Q: What surface does this antibody Fv cover on its target, a bAvd-like domain-containing protein from the Parcubacteria group?

Target: MINDPNKLSGQFSIDIPIFKKTYDFMREFYIFELDFPKKDRYTLGQRCEFYIVDILEGIMMAAQTEKSRKLQILEGVSNKLDLLKVFIRLSADLKILSDKRYVVCQNHLQEIGRMLGGWIRSVRE

Starting Fv: VH: EVQLVQSGAEVKKPGESLKISCKGSGYDFARRPLGWVRQMPGKGLEWMGLISPSWNYIEYSPSFQGQVTISADKSITTAYLQWSSLKASDTAMYYCARIGFGFHPGLDSWGQGTLVTVSS VL: DIVMTQTPLSSPVTLGQPASISCRSSQSLVYFEIFTALSWLQQRPGQPPRLLIYEASKRYSGVPDRFSGSGAGTDFTLKISRVEAEDVGVYYCMQGKKSPYTFGGGTKVEIK

Co-folded model of the target and the binder:
Amino acid sequence: MINDPNKLSGQFSIDIPIFKKTYDFMREFYIFELDFPKKDRYTLGQRCEFYIVDILEGIMMAAQTEKSRKLQILEGVSNKLDLLKVFIRLSADLKILSDKRYVVCQNHLQEIGRMLGGWIRSVRE
Amino acid sequence: EVQLVQSGAEVKKPGESLKISCKGSGYDFARRPLGWVRQMPGKGLEWMGLISPSWNYIEYSPSFQGQVTISADKSITTAYLQWSSLKASDTAMYYCARIGFGFHPGLDSWGQGTLVTVSS
Amino acid sequence: DIVMTQTPLSSPVTLGQPASISCRSSQSLVYFEIFTALSWLQQRPGQPPRLLIYEASKRYSGVPDRFSGSGAGTDFTLKISRVEAEDVGVYYCMQGKKSPYTFGGGTKVEIK
Repeated sequence: MINDPNKLSGQFSIDIPIFKKTYDFMREFYIFELDFPKKDRYTLGQRCEFYIVDILEGIMMAAQTEKSRKLQILEGVSNKLDLLKVFIRLSADLKILSDKRYVVCQNHLQEIGRMLGGWIRSVRE
Repeated sequence: EVQLVQSGAEVKKPGESLKISCKGSGYDFARRPLGWVRQMPGKGLEWMGLISPSWNYIEYSPSFQGQVTISADKSITTAYLQWSSLKASDTAMYYCARIGFGFHPGLDSWGQGTLVTVSS
Repeated sequence: DIVMTQTPLSSPVTLGQPASISCRSSQSLVYFEIFTALSWLQQRPGQPPRLLIYEASKRYSGVPDRFSGSGAGTDFTLKISRVEAEDVGVYYCMQGKKSPYTFGGGTKVEIK
């Protein structure tokens, strides 16, 4: 069933693609934020920025950390991602983020979530 | 304005304990990791380790593992470096430094340093 | 550990003339295929270090444009286009790719 767990875990280092995807999302969100009303930029927008940066920092720490401690960090990243999804949805519900841009954000966050879930599963093995 | 303010100079004898502090202000203390750097008299810089308060994560350089304790108190935005039993070879300047934006860990803010002198 | 080798150890320079400091790492500092985890620090006499350059070539806020960084992979250079009296001090390169973070041995810049 499993071909080569060492080859799967070593050959497909997930930290690089998940970092790149989250970094790209951050750049795009900063662009979308330019169209936020000023009050929402400093509140809702800033909160989203903090979660994105926290996720990037968590990915960096997990990449450098031994397997036994990776899980704690990655579960914290998962919690931040869940909170980010909530605030992105709130932005759309309040009409601060357009429906079109909300779909763009959701596509990014779903892919990041799939990558993160895969990484967490690989660490638990 | 980001500031890292360290506790004052210390003169100690071998075998004594010591805890020095670094208080951060002007930024969200918990969101940025904070590192400790040693500079022995007339020497270069040495990385001791870091703490990420929001992640409850501490990492030590292998040379300092078991030699010092790094900790933080988020409620007062303060990080600590602690020895249980000082040696004369611990005589040095100790800096705290904020690890910069999470993609490229430059040390973008530095404390003023705490001179620790350990002598009989 | 990534070894950082810095040359020269001392760089006496005439005011207004350029200075060039070299740093070599024992392995590539490319990081997440996006960044170069190389910084340059300045330590003036009696002062804590301060950040000059991050990501090999980006000047930190408030750093004069006479400071420039270049290089990729394992070979890096800090240049001061016209040295001023306030530039006296020790300069360190630092890698932030792999724990433990490591520093070059330092280069003392002084006015001759």

A: A mostly helical face, where hydrophobic side chains lie among charged and polar ones. Every structure and outcome here is a computed view of that interface, not a measurement. HC and LC mark the binder's heavy and light chains, each numbered sequentially; unmarked residues are the target's.

Q: With the start as the baseline, how would HC R31T and LC Y31R/F32V/G96K change the interaction?

A: HC Arg31, in CDR-H1, rests on Phe50 and forms a salt bridge with Asp54. In CDR-L1, LC Tyr31 meets Met60, and LC Phe32 covers Asp15, Ile16, Phe19, Met60 and Ala63. LC Gly96, in CDR-L3, grazes Gln64. Predicted binding weakens greatly. No reliable pose emerges, though lost aromatic packing may contribute.

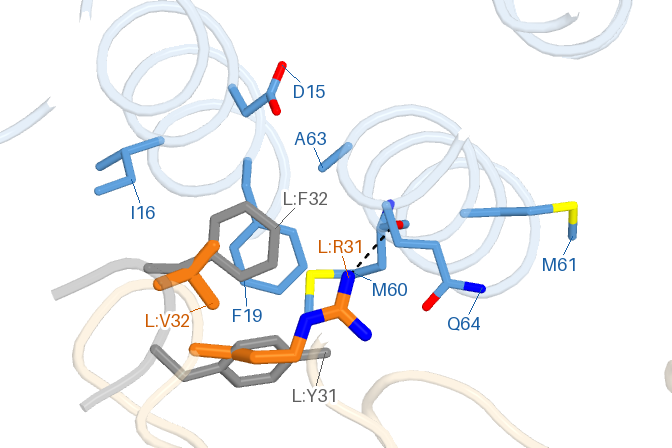
LC F32V/Y31R near target Ile16, Phe19 and Met60, with old side chains gray, new ones orange and target residues blue. Only one of the repeated predictions is pictured each time, with dashes for its possible hydrogen bonds; the description keeps to bonds found in a majority of the models.

Q: Is binding preserved, improved or reduced after HC R32Y and LC Y31W/E33Q?

A: HC Arg32 skims Glu57, LC Tyr31 meets Met60, and LC Glu33 lies against Ile16 and pairs with Lys20. Modelled binding is reduced. The new contacts are uncertain, but neutral glutamine cannot keep a salt bridge.

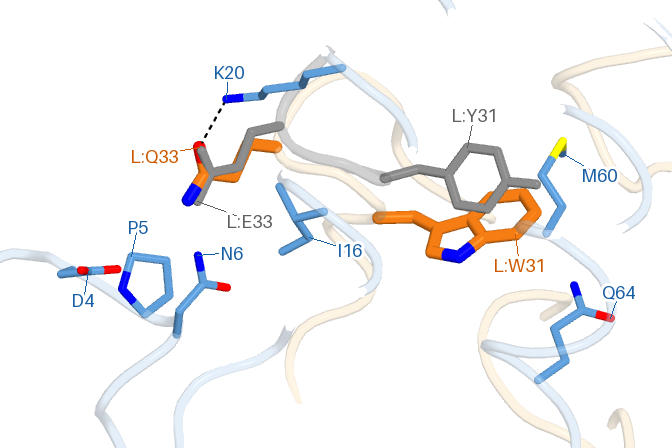
LC E33Q/Y31W near target Ile16, Lys20 and Met60.

Q: Should I prioritize the candidate with HC R31Q/Y57A and LC G96S?

A: HC Arg31 pairs with Asp54, and LC Gly96 grazes Gln64. HC Tyr57, in CDR-H2, contacts Met61 and Ile73 and hydrogen-bonds to Thr65. No, deprioritize it; predicted binding falls. The pose is unsettled, but losing a ring and a charge pair could explain the drop.

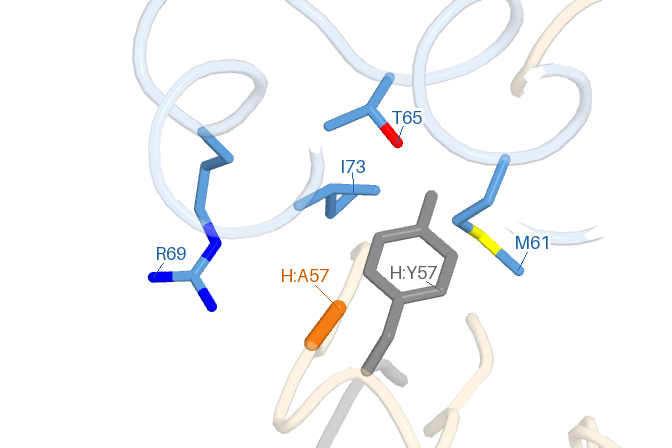
HC Y57A near target Met61, Thr65 and Ile73.

Q: Briefly, what do HC R31V and LC Y31S/F32M/Y101T do to binding?

A: HC Arg31 pairs with Asp54, LC Tyr31 and LC Phe32 share Met60, and LC Tyr101 brushes Gln64. The set severely impairs computed binding. With no dependable geometry, the removal of three rings is only a plausible cause.

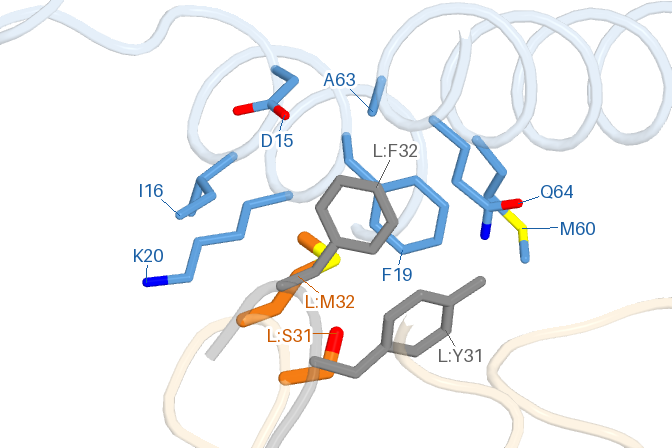
LC F32M/Y31S laid onto the baseline pose, near target Phe19 and Met60.

Q: True or false: HC Y57Q with LC E33M/K97L changes binding very little.

A: HC Tyr57 bonds to Thr65, LC Glu33 pairs with Lys20, and the LC Lys97 backbone bonds to Gln64. False; predicted binding deteriorates sharply. The contacts are unresolved, but again a ring and a salt bridge go together.

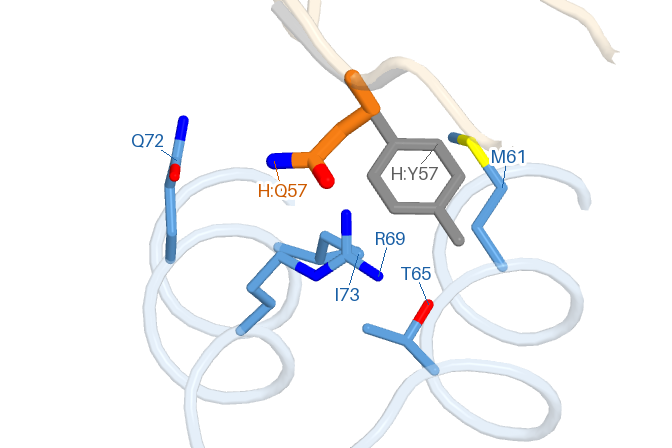
HC Y57Q laid onto the baseline pose, near target Met61, Thr65 and Ile73.

Q: How would HC R31Y with LC I34M change the interaction?

A: HC Arg31 contacts Phe50 and Asp54, while LC Ile34 leans on Phe19 and Lys20. The pair is predicted to strengthen it and becomes the baseline. The tyrosine lies against Phe50 and Asp54 without a salt bridge, and the methionine additionally reaches Tyr23. Elsewhere, HC Ser52 gains a hydrogen bond to Glu57, while HC Tyr57 loses packing against Thr65 and Ile73. Flexible methionine may suit the aromatic patch, but neither replacement is tested alone.

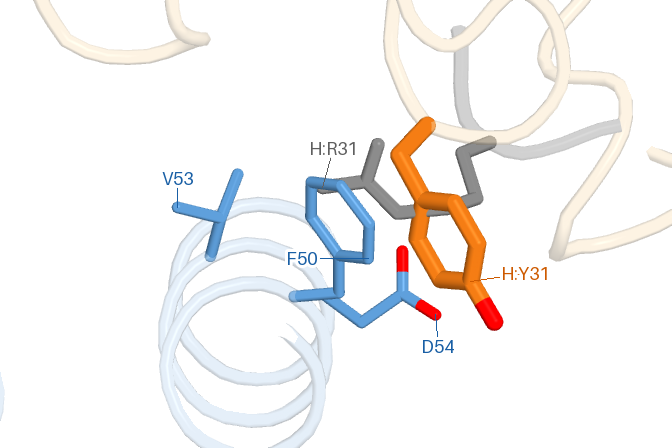
HC R31Y near target Phe50, Val53 and Asp54.

Q: Do HC W55F and LC F35Y/K97D/S99G preserve, improve or reduce binding?

A: HC Trp55, in CDR-H2, spans a broad patch including Gly58, Met61, Ile73, Gly76 and Val77. LC Phe35 meets Phe19 and Tyr23, and the backbones of LC Lys97 and LC Ser99 bond to Gln64. Expected binding is much reduced. No trustworthy pose results; phenylalanine may underfill the space over the two target glycines.

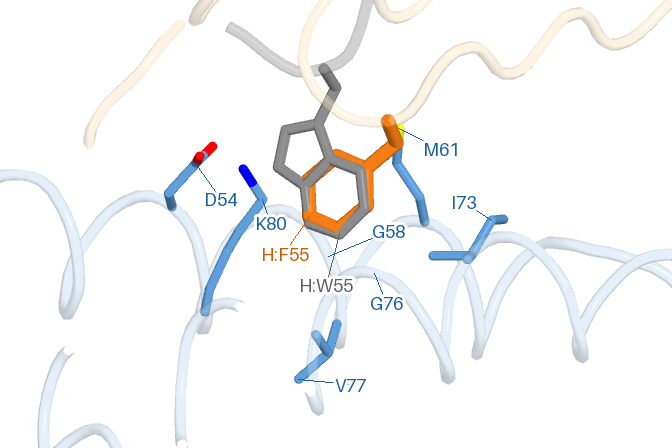
HC W55F near target Gly58, Met61 and Gly76.

Q: Does HC Y57K/G102Y/F103H with LC F35S deserve priority?

A: HC Tyr57 now contacts Met61 and Arg69. In CDR-H3, HC Gly102 has no stable partner, while HC Phe103 meets Phe19, Tyr23, Met26 and Leu56. LC Phe35 shares Phe19 and Tyr23. No; predicted binding falls steeply. The placement is uncertain, but polar replacements probably suit these greasy surfaces poorly.

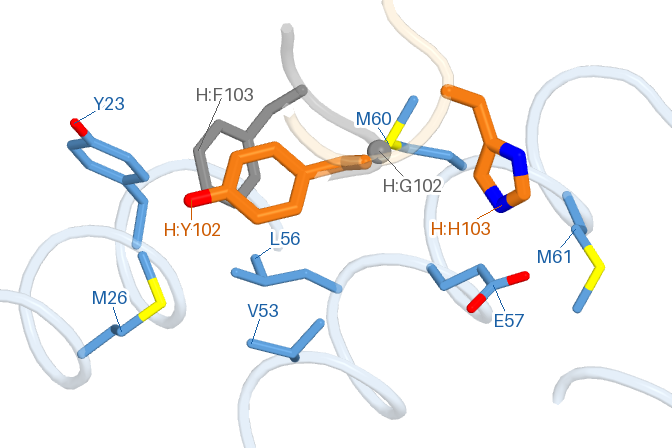
HC G102Y/F103H laid onto the baseline pose, near target Tyr23, Met26 and Leu56.

Q: In short, HC W55Y/I58F plus LC F35P, and binding?

A: HC Trp55 covers the glycine patch, HC Ile58 brushes Arg69, and LC Phe35 meets Phe19 and Tyr23. Modelled binding is badly impaired. No clear pose remains; tyrosine may also be too small, and proline could distort CDR-L1.

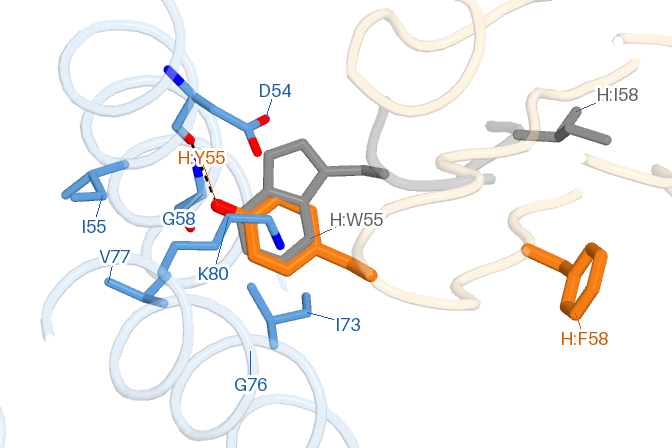
HC W55Y/I58F near target Gly58, Ile73 and Val77.

Q: True or false: HC D28I with LC F32L/F35Y/S99K leaves binding near the baseline.

A: HC Asp28 rests on Phe50, LC Phe32 and LC Phe35 share Phe19, and LC Ser99 bonds to Gln64. False; computed binding is far worse. The contacts are unknown, though disturbed packing around Phe19 is one possibility.

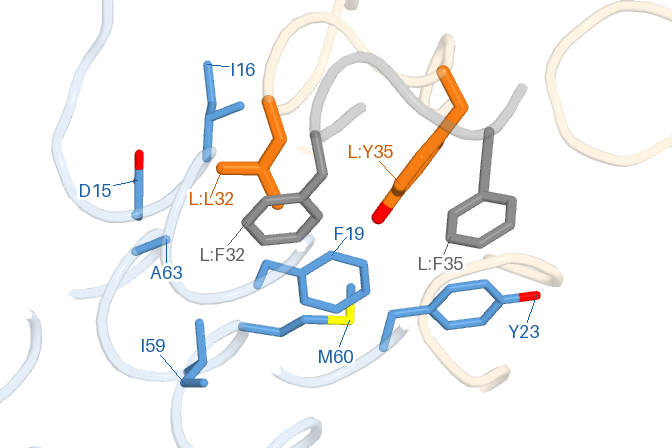
LC F32L/F35Y near target Phe19, Tyr23 and Met60.

Q: How would HC D28G/F103L with LC F32N affect the interaction?

A: HC Asp28 contacts Phe50, and both phenylalanines touch Phe19 and nearby hydrophobic residues. The prediction is a much weaker interaction. Without a credible pose, I can only infer that the smaller side chains cover too little.

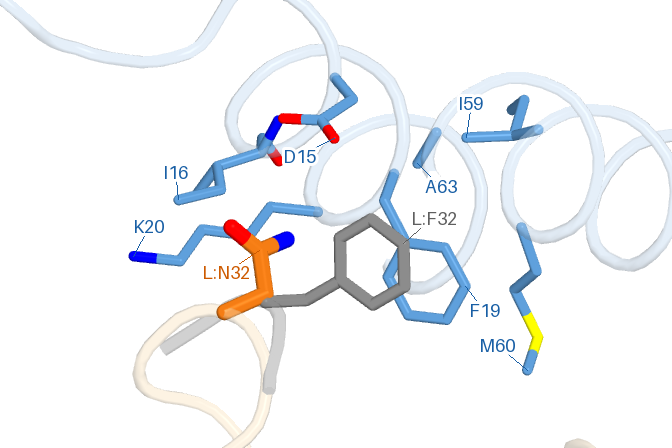
LC F32N laid onto the baseline pose, near target Ile16, Phe19 and Met60.

Q: Is binding preserved, improved or reduced with HC W55D/E59N and LC E33W?

A: HC Trp55 fills its patch, HC Glu59 skims Gln64, and LC Glu33 pairs with Lys20. Predicted binding is greatly reduced. The arrangement is unresolved, but placing an acid on a largely nonpolar patch and removing one beside Lys20 both look costly.

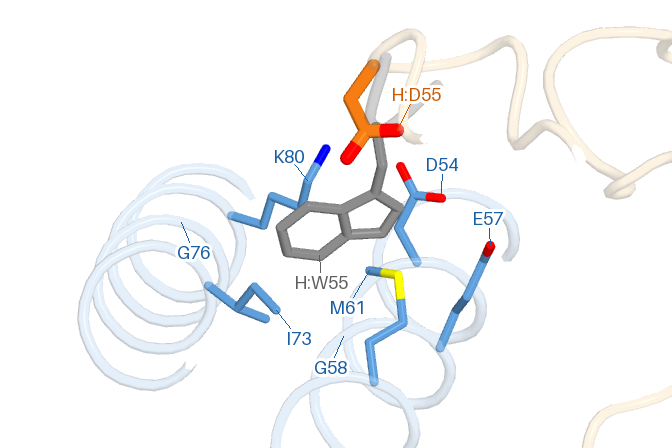
HC W55D laid onto the baseline pose, near target Asp54, Met61 and Ile73.

Q: Should I prioritize HC Y31R/G102L with LC Y31Q/G96S?

A: HC Tyr31 lies on Phe50 and Asp54, LC Tyr31 meets Met60, and neither glycine holds a lasting contact. Yes; predicted binding rises, and this candidate becomes the baseline. HC Arg31 restores the Asp54 salt bridge, and LC Ser96 makes a backbone hydrogen bond to Gln64. HC Leu102 only grazes Leu56, and LC Gln31 brushes Met60 and Gln64. HC Glu59 gains a bond to Thr65 and LC Lys98 one to the Ala63 backbone, though two HC serines lose theirs. The new polar network may explain the gain, but no single replacement earns the credit.

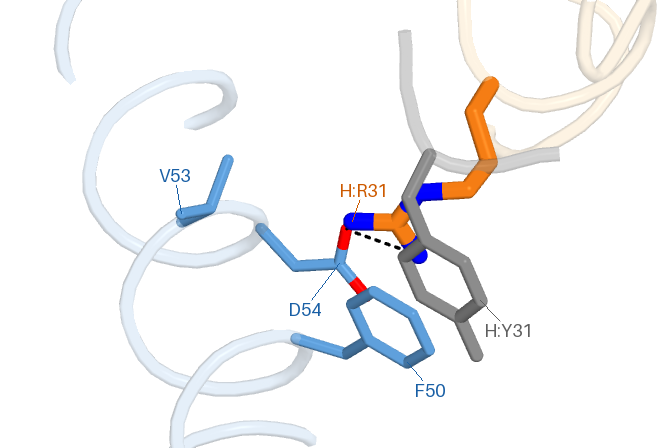
HC Y31R near target Phe50, Val53 and Asp54.

Q: Briefly, what about HC W55S with LC F32L/Y101Q?

A: HC Trp55 and LC Phe32 occupy their hydrophobic patches, and LC Tyr101 now hydrogen-bonds to Gln64. The set strongly impairs expected binding. The pose is indeterminate; shrinking both broad contacts is a likely reason.

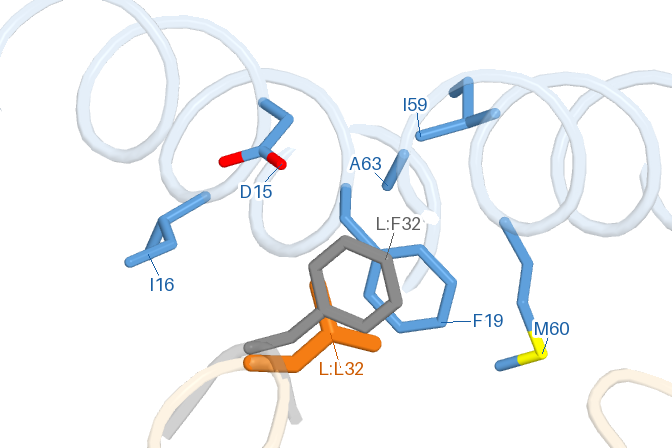
LC F32L laid onto the baseline pose, near target Phe19, Ile59 and Met60.

Q: True or false: HC P33K/Y57F with LC A37Q makes little difference.

A: HC Tyr57 bonds to Thr65 and contacts Ile73; HC Pro33 and LC Ala37 have no consistent partner. False; predicted binding improves, giving a new baseline. HC Phe57 lies against Met61, Arg69 and Ile73. HC Lys33 lightly touches Glu57 and Met61, LC Gln37 skims Met60 and Gln64, and HC Trp55 gains a bond to Glu57. The ring at HC 57 may matter more than its hydroxyl, although the three effects cannot be separated.

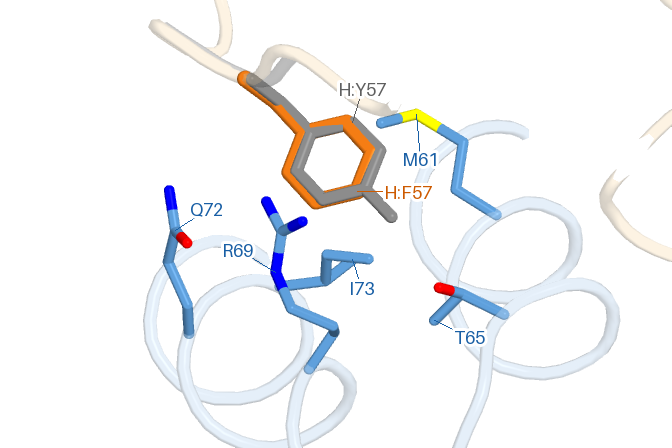
HC Y57F near target Met61, Arg69 and Ile73.

Q: How would HC N56D/I58L/E59D with LC F32W change the interaction?

A: HC Asn56 brushes Gln72, the HC Ile58 backbone bonds to Arg69, HC Glu59 bonds to Thr65, and LC Phe32 covers the patch around Phe19 and Ala63. Modelled binding weakens greatly. Yet HC Asp56 bonds to Gln72, HC Asp59 pairs with Arg69, and LC Trp32 bonds to Asp15. Losses include the Thr65 and Arg69 hydrogen bonds, the ring's contact with Ala63, and HC Phe101's with Phe19. These may outweigh the gains, but do not clearly explain so large a drop.

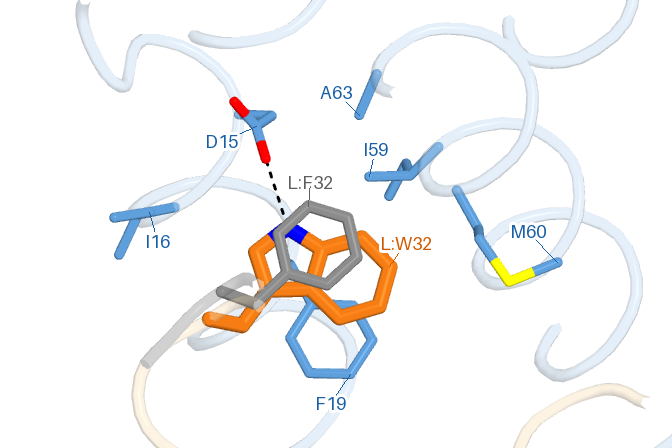
LC F32W near target Asp15, Phe19 and Ala63.

Q: Which candidate is best overall?

A: The one carrying HC P33K/Y57F/G102L and LC Y31Q/I34M/A37Q/G96S. It is predicted to bind far better than the start, with a confidently modelled interface.

Its sequence: VH: EVQLVQSGAEVKKPGESLKISCKGSGYDFARRKLGWVRQMPGKGLEWMGLISPSWNFIEYSPSFQGQVTISADKSITTAYLQWSSLKASDTAMYYCARIGFLFHPGLDSWGQGTLVTVSS VL: DIVMTQTPLSSPVTLGQPASISCRSSQSLVQFEMFTQLSWLQQRPGQPPRLLIYEASKRYSGVPDRFSGSGAGTDFTLKISRVEAEDVGVYYCMQSKKSPYTFGGGTKVEIK

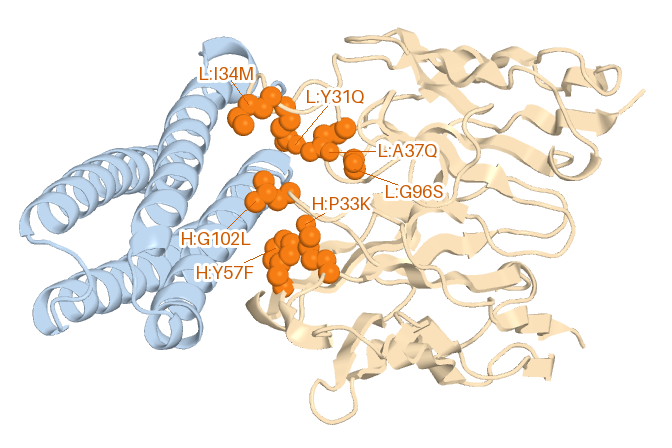
The whole final complex, with the target pale blue, the binder pale orange and side chains that differ from the start as orange spheres.

Q: What does this target want from a binder?

A: The predictions favor hydrophobic coverage edged by polar contacts. Tryptophan at HC 55 lies over Gly58 and Gly76, with an aromatic ring at HC 57 beside Met61 and Ile73. Phenylalanines at LC 32, LC 35, HC 101 and HC 103, joined by LC Met34 and HC Leu102, cover the region around Phe19, Tyr23, Met26 and Met60. HC Arg31 and LC Glu33 complement Asp54 and Lys20, while CDR-L3 hydrogen-bonds to Gln64.

They disfavor candidates that shrink HC Trp55, replace LC Phe32 or LC Phe35, strip the ring from HC 57, or remove the charge at LC 33. Since every candidate combines replacements, each positional preference remains an inference.